# Antibody variants against a MerR family transcriptional regulator

The target is a MerR family transcriptional regulator from Burkholderiales, possibly a single domain of it.

Target sequence: MSTHFYTPPDVLEAQALSLEELARACRMDSHWVIERVSTGILQCDAGCDAQNLSAHTSWRFSTHTVIRARRIADLERIFDADPQLAALTADLMEEVRQLRKQIKA

Starting antibody Fv, numbered sequentially along each chain: VH: QVQLQQSGAEVKKPGSSVKVSCKASGGSSRIGSISWVRQAPGQGLEWMGGIMHVLDKENYAQKFQGRVTITADESTSTAYMELSSLRSEDTAVYYCAQIDDKDGYFAYWGKGTLVTVSS VL: SYVLTQPPSASGTPGQRVAISCSGSNSSLGGASMHWYQQLPGAAPKLLIYSSTNRASGVPDRFSGSNSGTSASLAISRLQSEDEADYYCAAYDKILIIGVFGGGTKVTVL

Predicted starting complex, target first:
């Protein structure tokens, strides 16, 4: 079964992070975040109008993206993983976590 | 900048268990990957085990296999080490240490928790 | 099993150079970098050298690390009285979650 992730409506959460805040939360520099957004590994959740892609100061990232980005960053550091493999692994880990919750429920 | 705050000293009887906590504060406030290392009076450092935070996967030194349990709770930024079936030779200072994920070294250390096992 | 061997003691007078060896008996942790820690009396260990040769932040340049094959060395040049401490080599495999410390070397400044 294919999974499609729906982005919530364009409403910023109270805890949404800026580019610099996300980089700090991942213990990466801002270039790491910019690159991962540009390659589609991370999604910018708000403030990323196609006409204004170079205005990184307006980018905002949801809690879900922050948690996922931190996992990707950790996997890249610990395993020296290719960014695409780290992203795949993070998504598989989330799927396993969800399936385990269904079994316990 | 990361500080690891350990729970206080404990006095235990042989055969009982002890659970030591290690809480990260400052910096990112993430617990990260943690190892537990002990040092008996006048002795060297002895690695007990650790946990890889991203996979929630632990491993233990053979000497402690079956007696030690290491856990971490990311939501509270706290790691735990529980040592069971205590003996007098388990009297030691117990340190937690955060692992640098990139280069794999014990980057930051707690101040230690003295556990005394006496009858 | 992984064993790291250090001399139990080393000594020197102020200004001298002291070197501490660390060798592995089983290089199956081989490729793993060697790290060095200083433990002052009554204190927790403190990182000196990581990945065989890199000084940790704030560590004076008179501390240096090197490696050759399955052996590593910590050198303390221009020895000072404050360098009197226990020194440990260590290796860690972050993937398998395996750590090991050498037995420690007590450095005495005469």
């Amino acid at each position: 079964m294919s999974t499609h992730f729906y982005t919530p409506p364009d409403v910023l959460e109270a805890q949404a992070l800026s580019l610099e805040e996300l980089a700090r939360a991942c213990r990466m520099d801002s270039h790491w975040v910019i690159e991962r957004v540009s390659t589609g590994i991370l999604q910018c959740d708000a403030g990323c109008d196609a006409q204004n892609l170079s205005a990184h100061t307006s980018w905002r990232f949801s809690t879900h993206t922050v948690i996922r980005a931190r996992r990707i960053a950790d996997l890249e550091r610990i395993f020296d993983a290719d960014p695409q493999l780290a992203a795949l692994t993070a998504d598989l880990m989330e799927e396993v976590r969800q399936l385990r919750k269904q079994i316990k429920a | 900048q990361v500080q690891l705050q350990q729970s206080g000293a404990e006095v235990k009887k042989p055969g009982s268990s002890v659970k030591v906590s290690c809480k990260a504060s400052g910096g990112s406030s993430r617990i990260g990957s943690i190892s537990w290392v002990r040092q008996a009076p006048g002795q060297g450092l002895e690695w007990m085990g650790g946990i890889m935070h991203v996979l929630d996967k632990e491993n233990y030194a053979q000497k402690f296999q079956g007696r030690v349990t290491i856990t971490a709770d990311e939501s509270t930024s706290t790691a735990y080490m529980e040592l069971s079936s205590l003996r007098s030779e388990d009297t030691a200072v117990y340190y937690c240490a955060q692992i640098d994920d990139k280069d794999g070294y014990f980057a930051y250390w707690g101040k230690g928790t003295l556990v005394t096992v006496s009858s | 099993s992984y064993v790291l061997t250090q001399p139990p003691s080393a000594s020197g007078t102020p200004g001298q150079r002291v070197a501490i060896s660390c060798s592995g008996s089983n290089s199956s942790l081989g490729g793993a970098s060697m790290h060095w820690y200083q433990q002052l009396p009554g204190a927790a260990p403190k990182l000196l050298i990581y990945s065989s040769t890199n000084r940790a932040s704030g560590v004076p340049d008179r501390f240096s690390g090197s490696n050759s094959g399955t052996s590593a060395s910590l050198a303390i040049s221009r020895l000072q009285s404050e360098d009197e401490a226990d020194y440990y080599c260590a290796a860690y495999d972050k993937i398998l979650i395996i750590g090991v410390f050498g037995g420690g070397t007590k450095v005495t400044v005469l």

Nothing here was tested in the laboratory: all structures and binding effects are computed predictions.

## 1. Heavy-chain Arg30Ala

Arg30, in CDR-H1, forms a salt bridge with target Asp74 and rests on Arg70, close to the like charges of Arg27, Arg70 and Arg77. The swap is predicted to leave binding essentially unchanged. Ala30 only grazes Arg70, while heavy-chain His53 gains a hydrogen bond to target Asp74 and heavy-chain Asp101 a salt bridge with target Arg77. These gains and reduced repulsion may offset the lost bridge. The starting design stays.

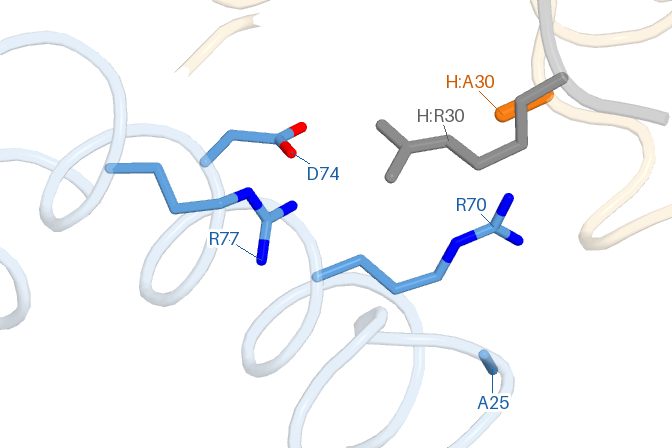
Heavy-chain Arg30Ala near target Arg70, Asp74 and Arg77, with the old side chain gray, the new one orange and target residues blue. Each close-up shows one of several predicted models, with close polar atoms joined by dashes; some don't hold up in repeat predictions, and the text doesn't count them.

## 2. Heavy-chain Arg30Asp + His53Asn + Val54Tyr

Arg30 and CDR-H2's His53 both contact target Asp74, and Val54 lies against Asp74, Leu75 and Ile78. Relative to the starting design, the variant makes the predicted interaction much weaker. No reliable pose emerges, so the cause is unresolved.

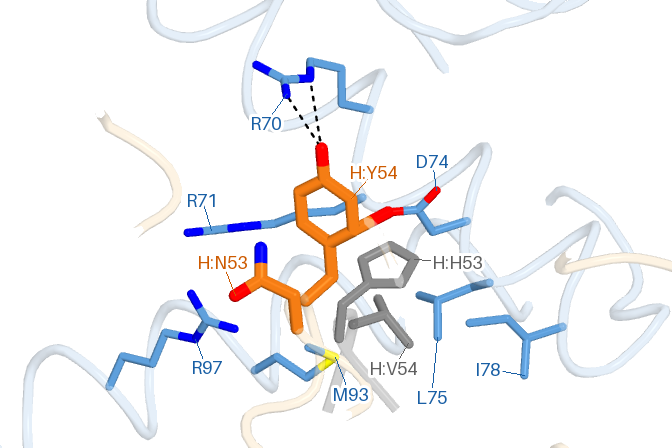
Heavy-chain Val54Tyr and His53Asn near target Asp74, Leu75 and Ile78.

## 3. Heavy-chain Arg30Tyr + His53Glu + Lys102Arg

Arg30 and His53 meet target Asp74, while Lys102, in CDR-H3, brushes Arg77. After these swaps, the antibody is predicted to hold the target more tightly, and the variant becomes the best design so far.

The pose shifts. Tyr30 lies against target Arg27, Arg70 and Asp74, hydrogen-bonding to the last. Glu53 sits near Asp74's like charge but, along with Val54, makes a backbone hydrogen bond to target Arg97. Arg102 rests on target Arg77. Less positive charge facing an arginine-rich surface may help, though no single swap can be credited.

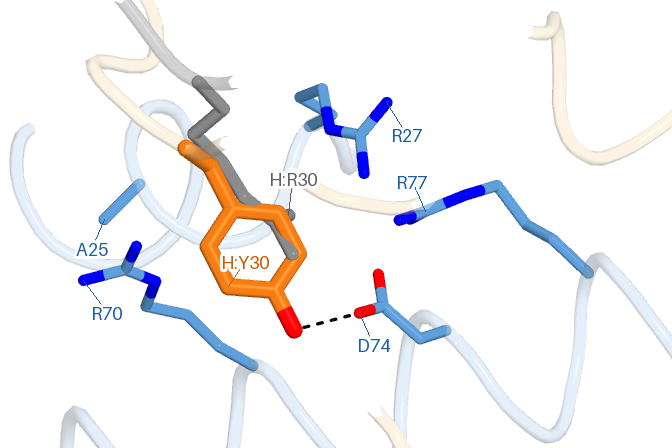
Heavy-chain Arg30Tyr near target Arg27, Arg70 and Asp74.

## 4. Heavy-chain Tyr30Thr + Ser33Pro + Leu55Phe

Tyr30 hydrogen-bonds to target Asp74, Ser33 grazes Ile78, and Leu55 covers Leu75, Phe79 and Met93. Judged against the best design so far, the variant shows greatly diminished predicted binding. Its placement is uncertain. Proline could distort CDR-H1, or phenylalanine could crowd the hydrophobic patch.

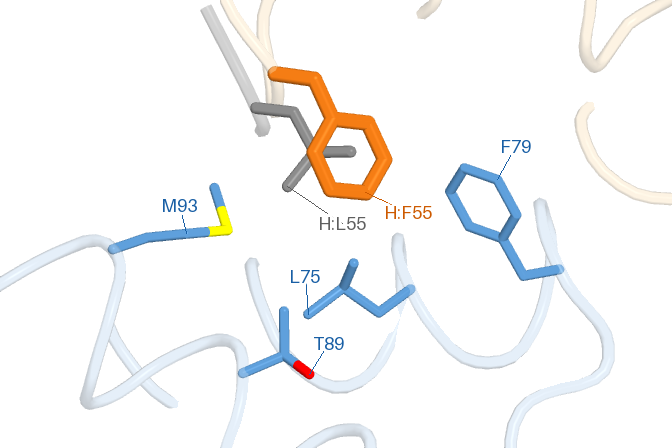
Heavy-chain Leu55Phe near target Leu75, Phe79 and Met93.

## 5. Heavy-chain Ser28Gly

Ser28, in CDR-H1, has only glancing contact with target Arg24, Ala25 and Arg27. The swap leaves predicted binding about the same and is not kept. Gly28 makes a backbone hydrogen bond to target Arg70, and the serine side chain seems to contribute little in this design.

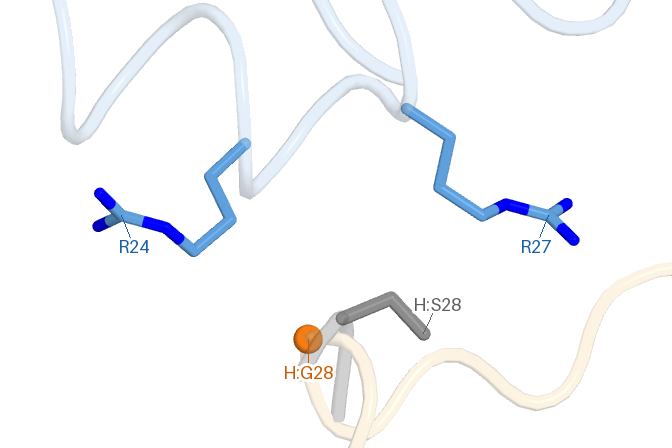
Heavy-chain Ser28Gly near target Arg24 and Arg27.

## 6. Heavy-chain Glu53Trp

Glu53 lies near target Asp74 and bonds through its backbone to Arg97. The swap makes the modelled interaction far weaker than in the best design so far. Trp53 finds no lasting contact, and two neighboring links disappear: heavy-chain Val54 to target Arg97, and the salt bridge from heavy-chain Asp56 to target Arg100. The bulky ring probably unsettles CDR-H2.

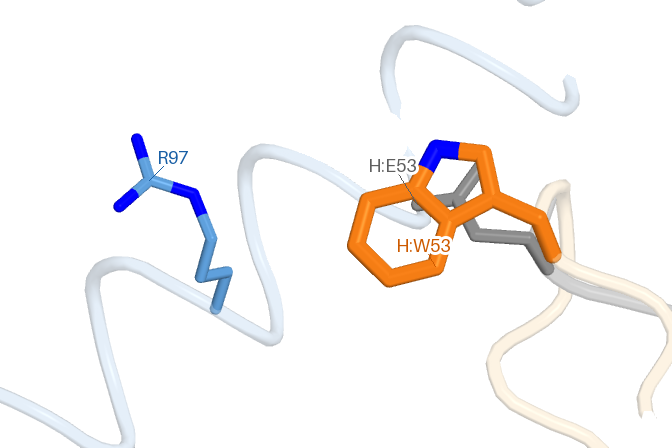
Heavy-chain Glu53Trp near target Arg97.

## 7. Heavy-chain Tyr30Ser + Val54Leu + Arg102Lys

Tyr30 bonds to target Asp74, Val54 contacts Arg71, Asp74, Leu75 and Arg97, and Arg102 rests on Arg77. After the swaps, the antibody is expected to hold on more loosely than the best design so far.

Leu54 reaches target Met93 and Lys102 pairs with target Asp80, but Ser30 no longer bonds to Asp74. CDR-H2 also loses both backbone bonds to Arg97 and some packing on Leu75 and Phe79. The losses apparently outweigh the gains.

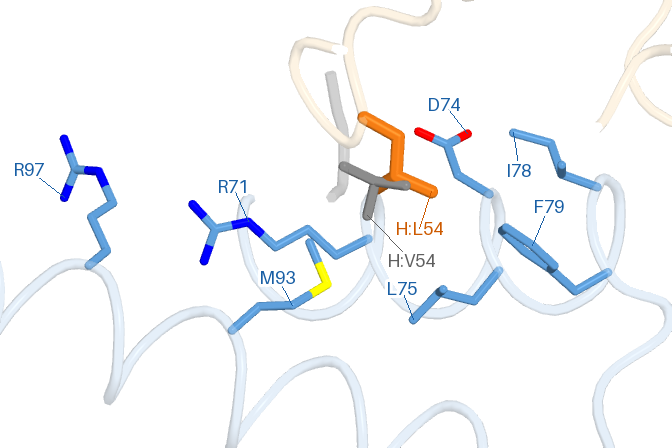
Heavy-chain Val54Leu near target Arg71, Asp74, Leu75 and Met93.

## 8. Heavy-chain Leu55Tyr

Leu55 sits on target Leu75, Phe79 and Met93. Judged against the best design so far, the swap sharply diminishes predicted binding. No dependable pose is found. A large ring with a polar tip may fit this nonpolar patch poorly.

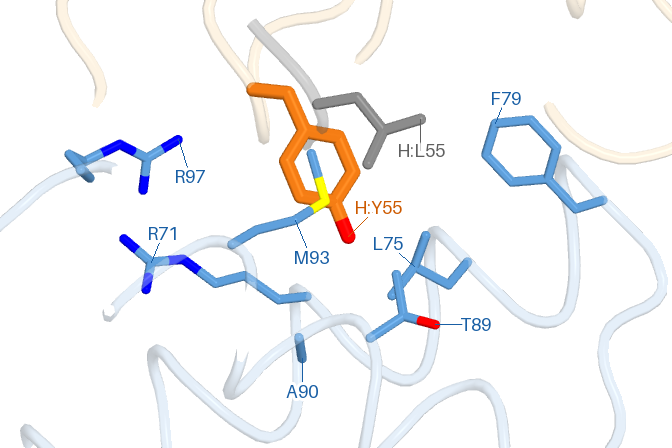
Heavy-chain Leu55Tyr near target Leu75, Phe79 and Met93.

## 9. Heavy-chain Val54Glu

Val54 nestles against target Arg71, Asp74 and Leu75. The swap is predicted to weaken binding greatly. The antibody has no well-defined position, but a carboxylate here would plausibly be repelled by Asp74 and costly to bury against Leu75.

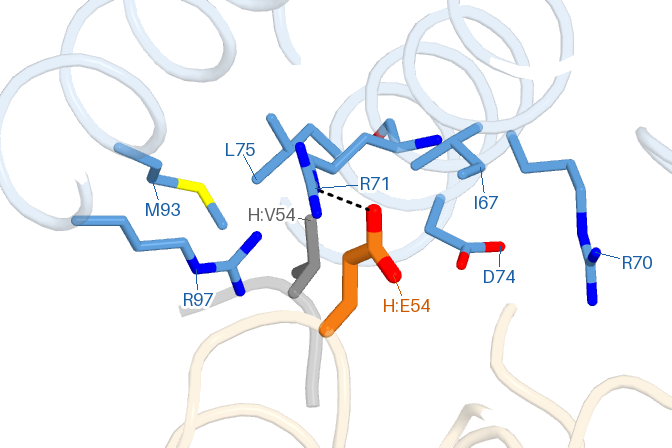
Heavy-chain Val54Glu near target Arg71, Asp74 and Leu75.

## 10. Heavy-chain Ser29Gly + Val54Gly, with light-chain Lys94Arg

Ser29 grazes target Arg70, and Val54 contacts Arg71, Asp74 and Leu75. Lys94, in CDR-L3, lies on target Ile78 and bonds to the backbone of Arg77 and Ile78. Relative to the best design so far, the predicted interaction is much weaker. The pose is unresolved. Glycines would remove packing and loosen the loops, but the three effects cannot be separated.

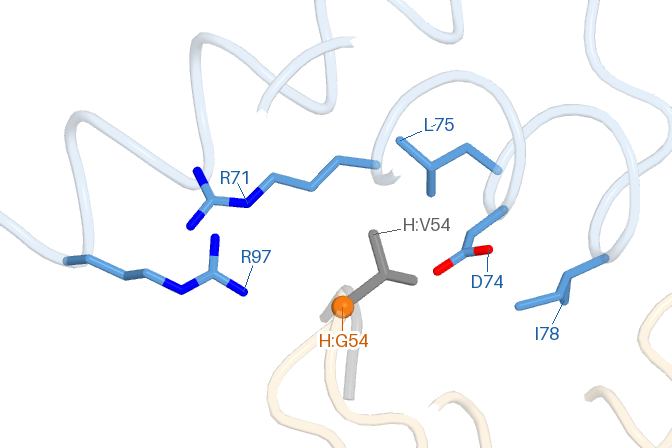
Heavy-chain Val54Gly, laid onto the earlier design's pose, near target Arg71, Asp74 and Leu75.

## 11. Heavy-chain Tyr30Asn

Tyr30 lies against target Arg27 and Arg70 and hydrogen-bonds to Asp74. After the swap, the antibody is predicted to grip more tightly, making this the new best design so far. Asn30 keeps only the bond to Asp74. The ring's packing therefore seems dispensable, and a compact, neutral donor may fit better among the arginines.

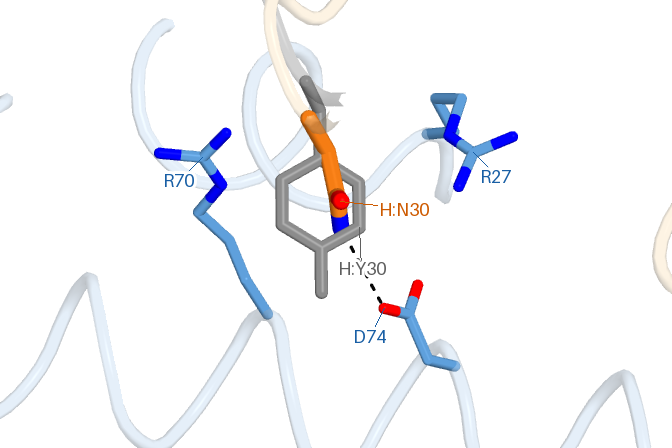
Heavy-chain Tyr30Asn near target Arg27, Arg70 and Asp74.

## 12. Heavy-chain Ser28Thr + Glu53Arg + Arg102His

Ser28 now touches target Ala25 and Arg27 and bonds to the Ala25 backbone. Glu53 links to target Arg97, and Arg102 rests on Arg77. Judged against the best design so far, predicted binding is greatly diminished. No convincing pose results. Repulsion between Arg53 and target Arg97 is one possible cause.

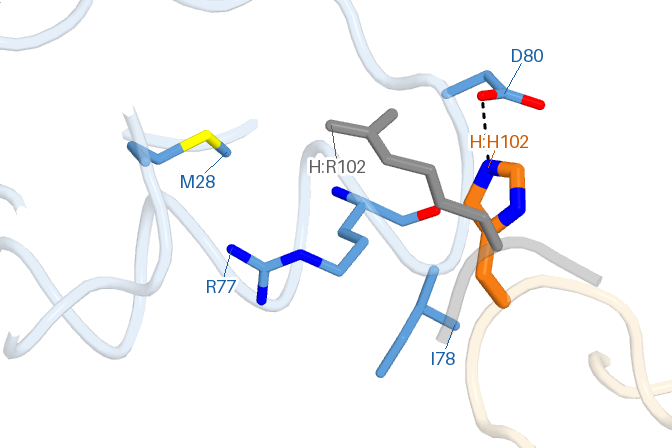
Heavy-chain Arg102His near target Arg77, Ile78 and Asp80.

## 13. Heavy-chain Leu55Val

Leu55 spans target Leu75, Phe79 and Met93. The swap leaves predicted binding roughly unchanged and is not carried forward. Val55 reaches only Met93, but heavy-chain Asp56 also meets Met93, and both Asp56 and heavy-chain framework Glu74 gain salt bridges with target Arg97. These may compensate for the smaller side chain.

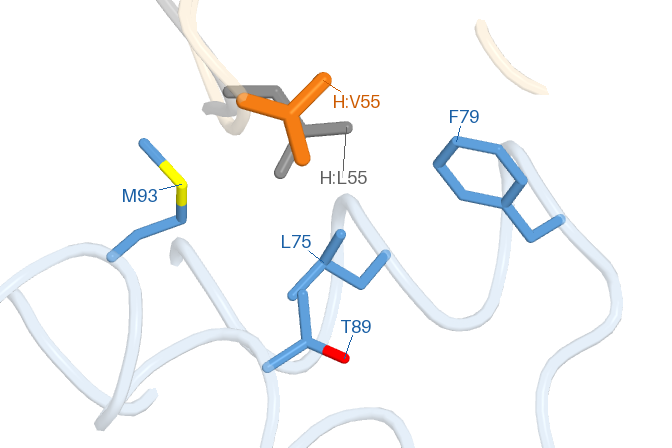
Heavy-chain Leu55Val near target Leu75, Phe79 and Met93.

## 14. Heavy-chain Ser33Asp

Ser33, in CDR-H1, only skims target Ile78. Relative to the best design so far, the swap makes the computed interaction far weaker. The model yields no trustworthy pose. A larger, charged group may be hard to accommodate beside the nonpolar isoleucine.

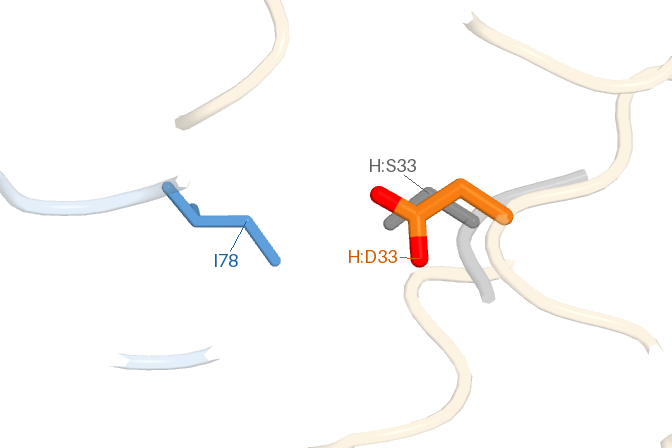
Heavy-chain Ser33Asp near target Ile78.

## 15. Heavy-chain Ser29Asn + Glu53Pro + Val54Phe

Ser29 brushes target Arg70, Glu53 and Val54 bond to Arg97, and Val54 also contacts Arg71, Asp74 and Leu75. After these swaps, the predicted hold is much looser than in the best design so far.

Asn29 makes no stable contact. Both Arg97 bonds survive, and Phe54 additionally reaches target Ile78 and Met93. However, heavy-chain Asn30 loses target Asp74, and heavy-chain Met52 loses target Ile78 and Phe79. The altered loop may gain contacts at its neighbors' expense.

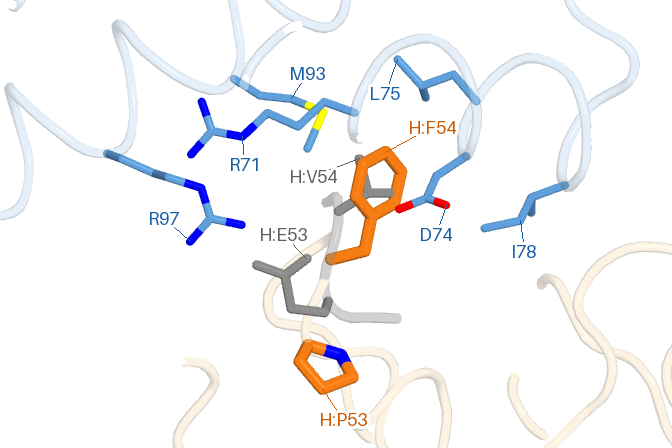
Heavy-chain Val54Phe and Glu53Pro near target Leu75, Ile78, Met93 and Arg97.

## 16. Heavy-chain Asp101Glu

Asp101, in CDR-H3, forms salt bridges with target Arg27 and Arg77 and packs against Arg77 and Ile78, near Asp74. Judged against the best design so far, the swap greatly diminishes predicted binding. Glu101 keeps both bridges and loses only the packing on Arg77. The contacts do not explain so large a drop, though the extra length may strain the fit.

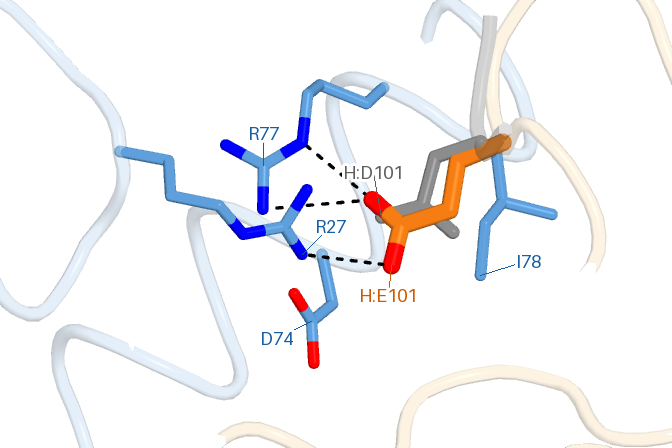
Heavy-chain Asp101Glu near target Arg27, Asp74, Arg77 and Ile78.

## 17. Heavy-chain Ser33Arg

Ser33 makes marginal contact with target Ile78. The swap is predicted to weaken binding severely. Arg33 lies against Ile78 but approaches the like charge of target Arg27, and the pose shifts. Despite some new packing, heavy-chain Asn30, Met52 and Glu53 lose their contacts with target Asp74, Phe79 and Arg97, respectively. Since aspartate also fares badly, this position probably needs a small, neutral residue.

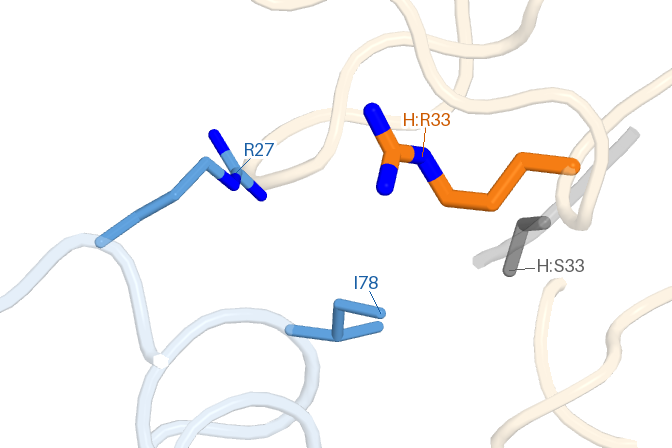
Heavy-chain Ser33Arg near target Arg27 and Ile78.

## What the predictions favor

The best design overall is variant 11, carrying heavy-chain Arg30Asn + His53Glu + Lys102Arg. It is predicted to bind far better than the starting design, with moderate confidence in the modelled interface.

Final sequence: VH: QVQLQQSGAEVKKPGSSVKVSCKASGGSSNIGSISWVRQAPGQGLEWMGGIMEVLDKENYAQKFQGRVTITADESTSTAYMELSSLRSEDTAVYYCAQIDDRDGYFAYWGKGTLVTVSS VL: SYVLTQPPSASGTPGQRVAISCSGSNSSLGGASMHWYQQLPGAAPKLLIYSSTNRASGVPDRFSGSNSGTSASLAISRLQSEDEADYYCAAYDKILIIGVFGGGTKVTVL

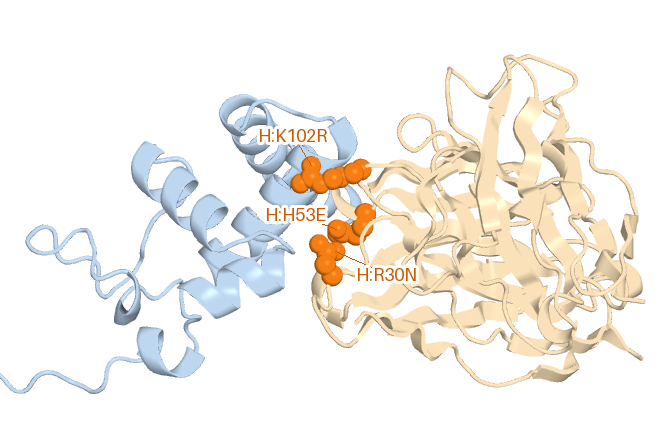
The whole final complex, with the target pale blue, the antibody pale orange and side chains that differ from the start as orange spheres.

The predictions favor aliphatic side chains on the target's hydrophobic patch of Leu75, Ile78, Phe79 and Met93, supplied by heavy-chain Met52, Val54 and Leu55 and light-chain Ile95. Valine is tolerated at heavy-chain 55. Light-chain Lys94 adds a bond to the target Ile78 backbone.

Around that patch, acidic heavy-chain residues meet target arginines: Asp101 pairs with Arg27 and Arg77, Asp56 with Arg100, and Glu74 with Arg71. The backbone of heavy-chain 53 and 54 holds target Arg97. Target Asp74 is best served by a compact, neutral donor, asparagine, at heavy-chain 30.

On the heavy chain, the predictions argue against charged replacements for Ser33, tryptophan at 53, glutamate at 54, tyrosine at 55 and lengthening Asp101. Other aromatic swaps at 54 and 55 also fare poorly, though they appear only in combinations. Added contacts are a poor trade when they displace the existing ones.